# Substitutions in a Nanobody Designed Against a PqqD Family Protein

The target is a PqqD family protein from the Terrabacteria group.

Target sequence: MKIKEGFVLREIAGKAVVIAVGEASKTFHGMINLNSAGKDIWQGVADGLNEDEIAKRLTEIYEVDLETAKEDTHRLVQKMYEAGVVEG

Starting nanobody, numbered sequentially along the chain: QVQLVETGGGLVQAGGSLRLSCAASGNIFKEFSFGWYRQAPGKQRELVAAITTSGSTKYADSVQGRFTISRDNAKNAVYLQMNSLTPEDTAVYFCNAEFRMGGGFGFTLTYWGQGTQVTVSS

Co-folded model of the target and the binder:
């Protein structure tokens, strides 16, 4: 899985925001706000990690067990697929 | 892809009523909360009404008792019934959809419609 071309992460007023640019903006009319943990999941996908690898990374950063991290990662990634931001 | 399209705006006499509709495309409607916002010229956008995934509602003080938000998950639609309109209700009205991931891993996905004009004449 990978971030679809045309989706960029920006810092606006200290908050992480994902927006569509270029051709992607013609089919995506939303805006995604992420906290620090959501940003780390986004970066994991952008780095080419799978969901299990992302979940493991989250357990190294946050006080979260692996099963919760896997569930949250999967749920977020599924929403990113449904929103048309992730492919593969 | 989620798209929101507002309809039902227009010109109405003071004391009159309008019903706004927001059609949501996509198959994720039931997991989203919805709201109606409005923006008058020279003012900031303000929340008018919101409805949760479970159907709980809240309203701005200025519209309480006059406006009713509802949702129809089978039709993927959200409505705003506006009664007893005054010129102060004149604004562009926007439909908003929000998915918020719970827990410590924050993700908020927000969509906005393009807006529909409501003009209330005296």

All structures and binding changes described here are computational predictions, not experimental observations.

## 1. Variant E31Y/F105Y

Given E31Y/F105Y, the model expects much weaker binding than for the starting design, which remains the reference. In that design, binder Glu31 in CDR1 forms a salt bridge with target Lys79, while Phe105 in CDR3 sits among target Ala37, Leu58, Tyr62 and Val64. The variant cannot be placed reliably. Losing the charge pair or burying a hydroxyl in a nonpolar pocket could be responsible.

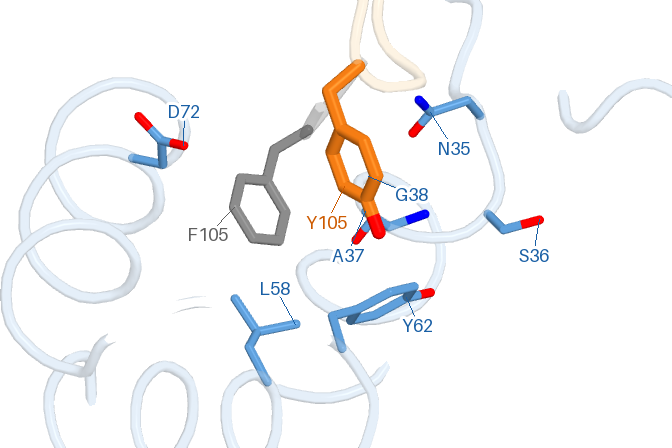
F105Y laid onto the reference pose near target Ala37, Leu58 and Tyr62, with the old side chain gray, the new one orange and target residues blue. These views use one predicted model apiece and draw its polar contacts as dashes; the discussion ignores those that don't recur across predictions.

## 2. Variant F99Y/M101H

The F99Y/M101H variant is predicted to associate more readily and becomes the reference. In CDR3, Tyr99 keeps the phenylalanine's contact with target Lys79 and adds target Arg75. Where Met101 rested against target Asp72 and Leu76, His101 hydrogen-bonds to Asp72 and touches Arg75. Polar rings plausibly suit this charged helical face, though neither substitution is tested alone. Framework Trp112 also gains a backbone hydrogen bond with target His29.

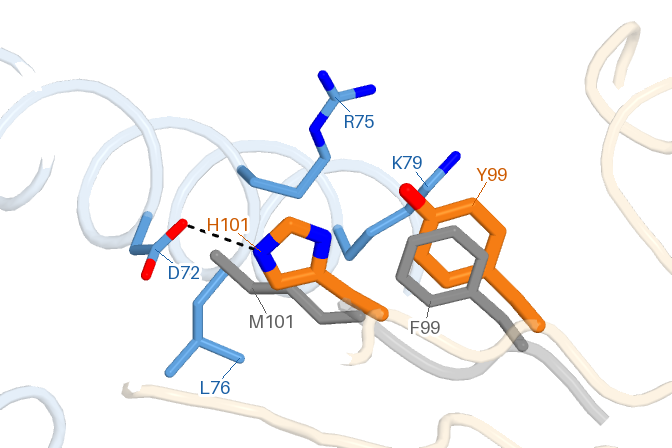
F99Y/M101H beside target Asp72, Arg75, Leu76 and Lys79.

## 3. Variant F107L/T108S

Under F107L/T108S, predicted affinity falls sharply. Phe107 in CDR3 touches target Ile32, Leu34, Arg75, Leu76 and Lys79, whereas leucine reaches only Leu34 and Leu76. Binder Ser108 keeps the backbone pairing with target Asn33 and adds a hydrogen bond to it, but binder His101 and Gly104 lose their hydrogen bonds. Looser packing between the target's strand and helix may contribute.

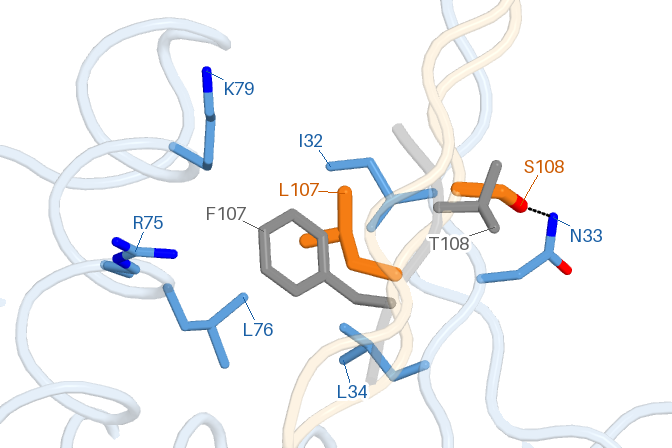
F107L/T108S with target Ile32, Asn33, Leu34 and Leu76.

## 4. Variant T108R

For T108R, the computed change in binding is negligible, and the reference keeps threonine. Binder Arg108 preserves the backbone hydrogen bond with target Asn33 and also lies against that residue. This position seems to act mainly through its backbone.

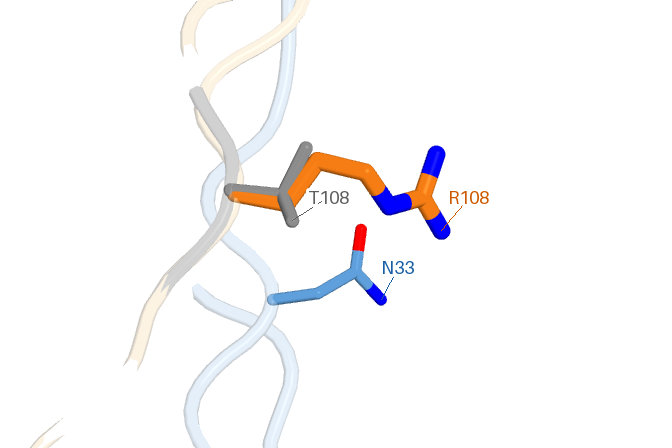
T108R beside target Asn33.

## 5. Variant F107Y

Given F107Y, binding is expected to be greatly diminished. Binder Tyr107 hydrogen-bonds to the backbone of target Leu76, but the pose shifts and the ring leaves target Ile32 and Leu34. Accommodating the hydroxyl apparently costs the nonpolar contact with the strand.

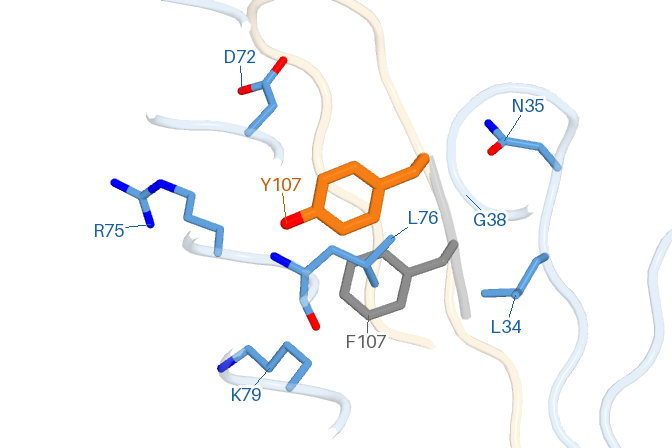
F107Y among target Leu34, Arg75, Leu76 and Lys79.

## 6. Variant I28A/F32I

The I28A/F32I variant is predicted to associate far less readily than the reference, and it yields no dependable pose. The earlier contacts do not explain this: binder Ile28 has no persistent partner, and binder Phe32 only grazes target Lys79. These CDR1 residues may instead support the nanobody's own loop structure.

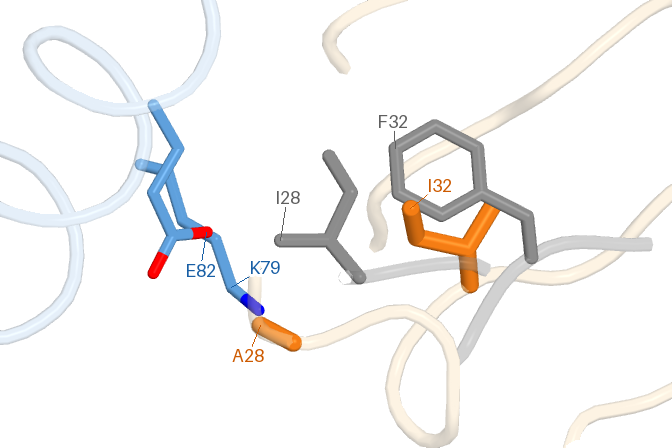
I28A/F32I near target Lys79 and Glu82.

## 7. Variant G106M/Y111M

Under G106M/Y111M, modelled affinity drops steeply. In CDR3, Gly106 pairs backbone to backbone with target Asn35; Met106 still hydrogen-bonds to that residue but loses the pairing. Binder Met111 lacks the tyrosine's contact with target Phe28, and binder Gly104 lets go of Asn35. Glycine may permit a loop shape that methionine disfavors, although the two substitutions are not separated here.

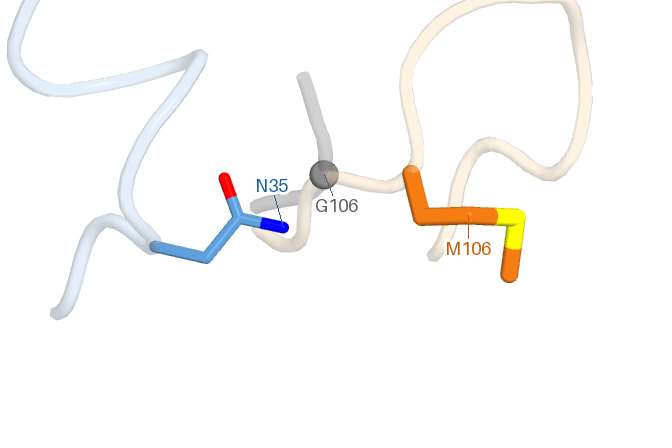
G106M beside target Asn35.

## 8. Variant F107S

For F107S, the model finds essentially no change in binding, so Phe107 stays in the reference. The nanobody shifts, and serine exchanges the ring's broad packing for hydrogen bonds to target Asp72 and contact with target Ala37 and Leu76. Framework Gln3 gains hydrogen bonds to the target backbone at Thr27 and His29. The new arrangement seems to compensate for the missing ring, so size alone does not govern this position.

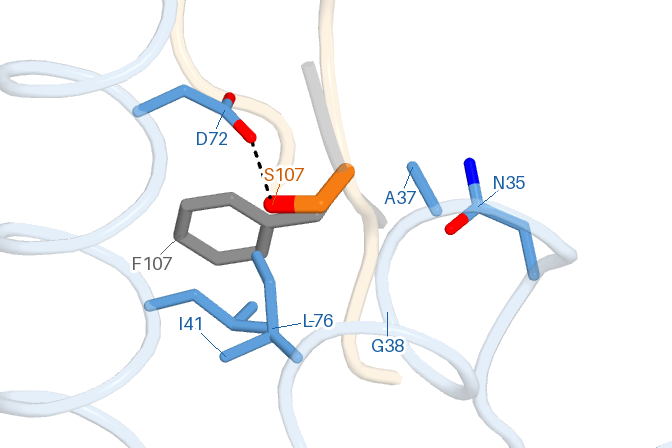
F107S, with the old binder laid onto the new pose, near target Ala37, Asp72 and Leu76.

## 9. Variant F32Y/Y111M

Given F32Y/Y111M, the model expects improved binding, and both substitutions join the reference. Where binder Phe32 only brushed target Lys79, Tyr32 hydrogen-bonds to target Glu82. Binder Met111 this time retains the contact with target Phe28, and framework Gln1 settles against target Ala83 and Gly84. The added hydroxyl is a plausible source of the gain, but its effect is not isolated. Since Met111 is tolerated here, G106M is the likelier culprit in variant 7.

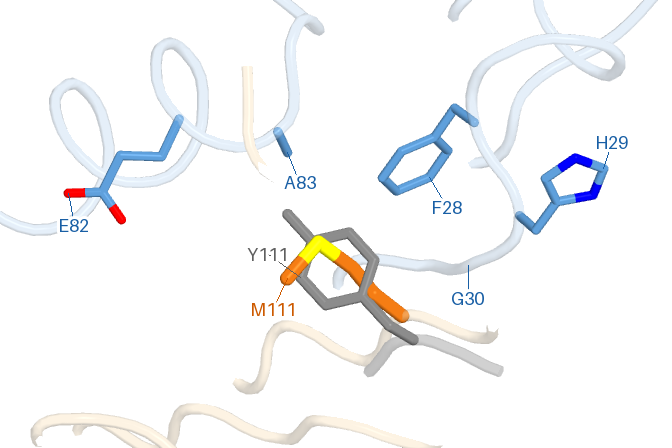
Y111M near target Phe28, His29 and Gly30.

## 10. Variant G104P

The G104P variant is predicted to bind more readily and becomes the reference. Pro104 in CDR3 keeps the glycine's backbone hydrogen bond to target Asn35 and adds packing against target Thr68, while binder Phe105 now reaches target Ala69. Proline probably supplies extra contact surface and may also stiffen the loop in its bound shape.

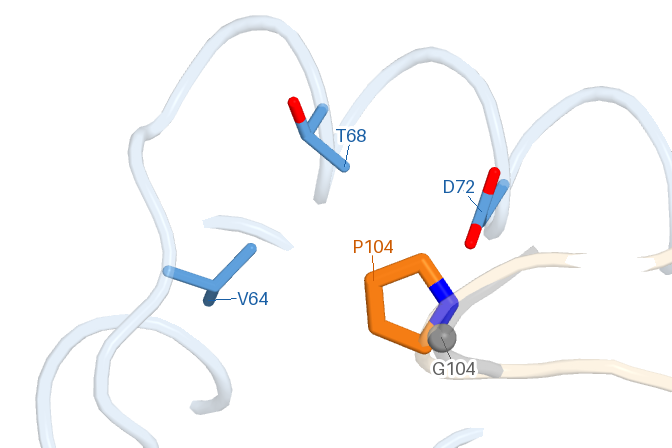
G104P near target Val64, Thr68 and Asp72.

## 11. Variant E31D/Y32H

Under E31D/Y32H, predicted affinity goes down. Binder Asp31 preserves the salt bridge with target Lys79 and avoids the glutamate's close approach to the like-charged target Glu82. Binder His32, however, loses the hydrogen bond to Glu82 and merely skims Lys79. That loss appears to outweigh any relief from repulsion.

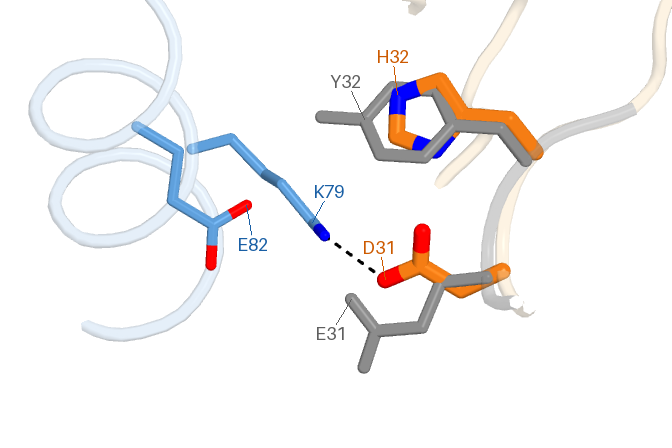
E31D/Y32H beside target Lys79 and Glu82.

## 12. Variant I28Y/M111S

For I28Y/M111S, the computed change is a large decrease in binding. Binder Tyr28 touches target Glu82, as isoleucine does in the current reference. Binder Ser111 gives up target Phe28 and hardly reaches target His29 and Gly30, while binder Tyr99 and Trp112 also lose packing. Serine may be too small and polar to cover Phe28, though the bulkier CDR1 residue could also contribute.

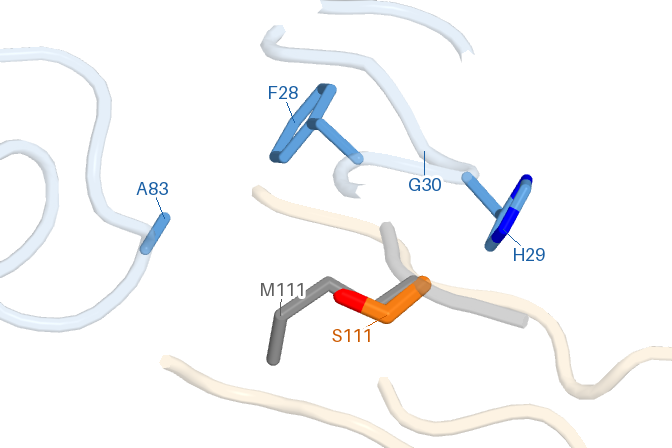
M111S near target Phe28, His29 and Gly30.

## 13. Variant F105W

Given F105W, binding is expected to weaken. Binder Trp105 occupies the same pocket as phenylalanine and keeps most of its partners, gaining target Thr68 but losing target Gly38. Such similar contacts offer little explanation; the larger ring may simply fit less comfortably.

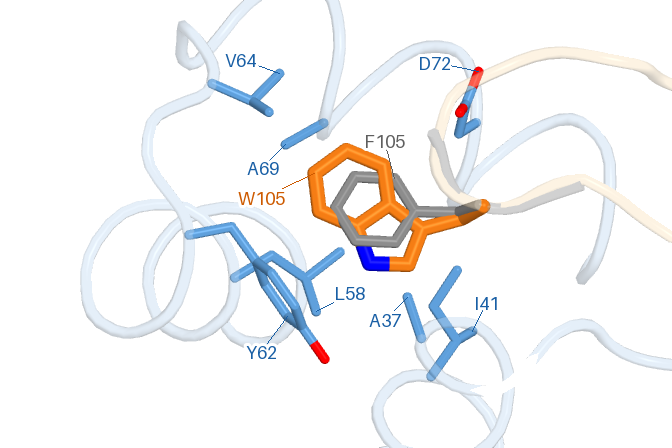
F105W among target Ala37, Ile41, Leu58 and Tyr62.

## 14. Variant F105T

The F105T variant is modelled as associating less readily than the reference. Binder Thr105 hydrogen-bonds to target Asp72 but falls short of target Leu58, Tyr62 and Val64. Binder His101 also moves its hydrogen bond from Asp72 to target Arg75. The new polar contacts apparently cannot repay a partly empty hydrophobic pocket.

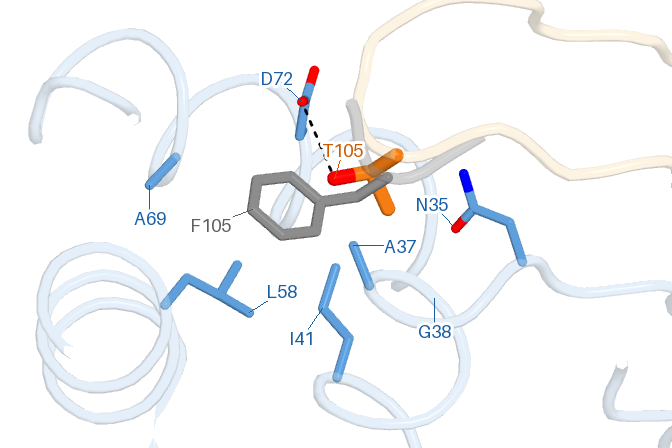
F105T near target Ala37, Ile41 and Asp72.

## 15. Variant L109F

Under L109F, computed affinity declines. Phe109 in CDR3 meets target Phe28, Ile32 and Ala83 just as leucine does, but binder Gln1, Tyr99 and Met111 lose packing against target Ala83, Arg75 and Phe28, respectively. The ring may disturb the surrounding fit without adding partners of its own.

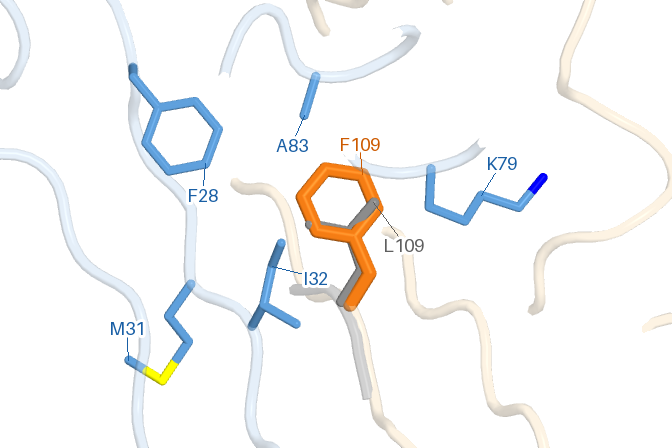
L109F among target Phe28, Ile32 and Ala83.

## 16. Variant Y99Q/F105Q

For Y99Q/F105Q, the prediction is a large loss of binding, and the reference stands. Binder Tyr99 had hydrogen-bonded to target Arg75 and rested against target Lys79, while Phe105 filled the hydrophobic pocket. No trustworthy pose emerges for the glutamines. Replacing both rings with flexible polar chains probably removes too much packing.

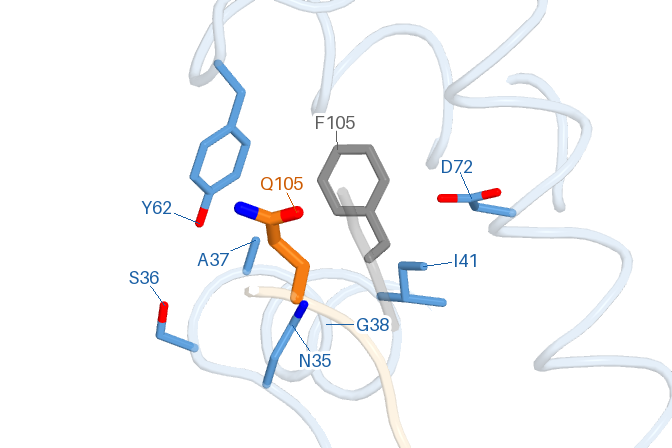
F105Q laid onto the reference pose near target Ala37, Ile41 and Tyr62.

## The final design

The best design carries F32Y/F99Y/M101H/G104P/Y111M, from variants 2, 9 and 10. It is predicted to bind far better than the starting nanobody, through a confidently modelled interface.

Final sequence: QVQLVETGGGLVQAGGSLRLSCAASGNIFKEYSFGWYRQAPGKQRELVAAITTSGSTKYADSVQGRFTISRDNAKNAVYLQMNSLTPEDTAVYFCNAEYRHGGPFGFTLTMWGQGTQVTVSS

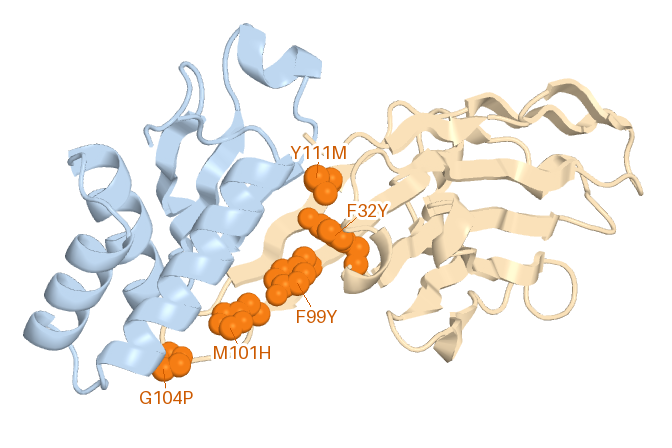
The final complex, with the target pale blue, the binder pale orange and side chains that differ from the start as orange spheres.

## What the target wants from a binder

The predictions favor a CDR3 that pairs with the target's strand while anchoring nonpolar side chains beside it. Binder Gly106, Thr108 and Thr110 make backbone hydrogen bonds with target Asn35, Asn33 and Met31, and position 108 also accepts arginine. Of the residues tried, phenylalanine suits binder position 105 best, leucine 109 and proline 104. Methionine or tyrosine at 111 can cover target Phe28. Phenylalanine at 107 spans strand and helix, and serine matches it only with a shifted pose.

Along the target's charged helix, the predictions favor polar partners: binder His101 for Asp72, Tyr99 for Arg75, an acidic residue at 31 for Lys79, and Tyr32 for Glu82.

They disfavor tryptophan or threonine at binder position 105, tyrosine at 107 and phenylalanine at 109. Less certainly, because the evidence comes from paired substitutions, they also argue against replacing binder Ile28, Tyr32 or Gly106, or placing tyrosine or glutamine at 105, leucine at 107 or serine at 111.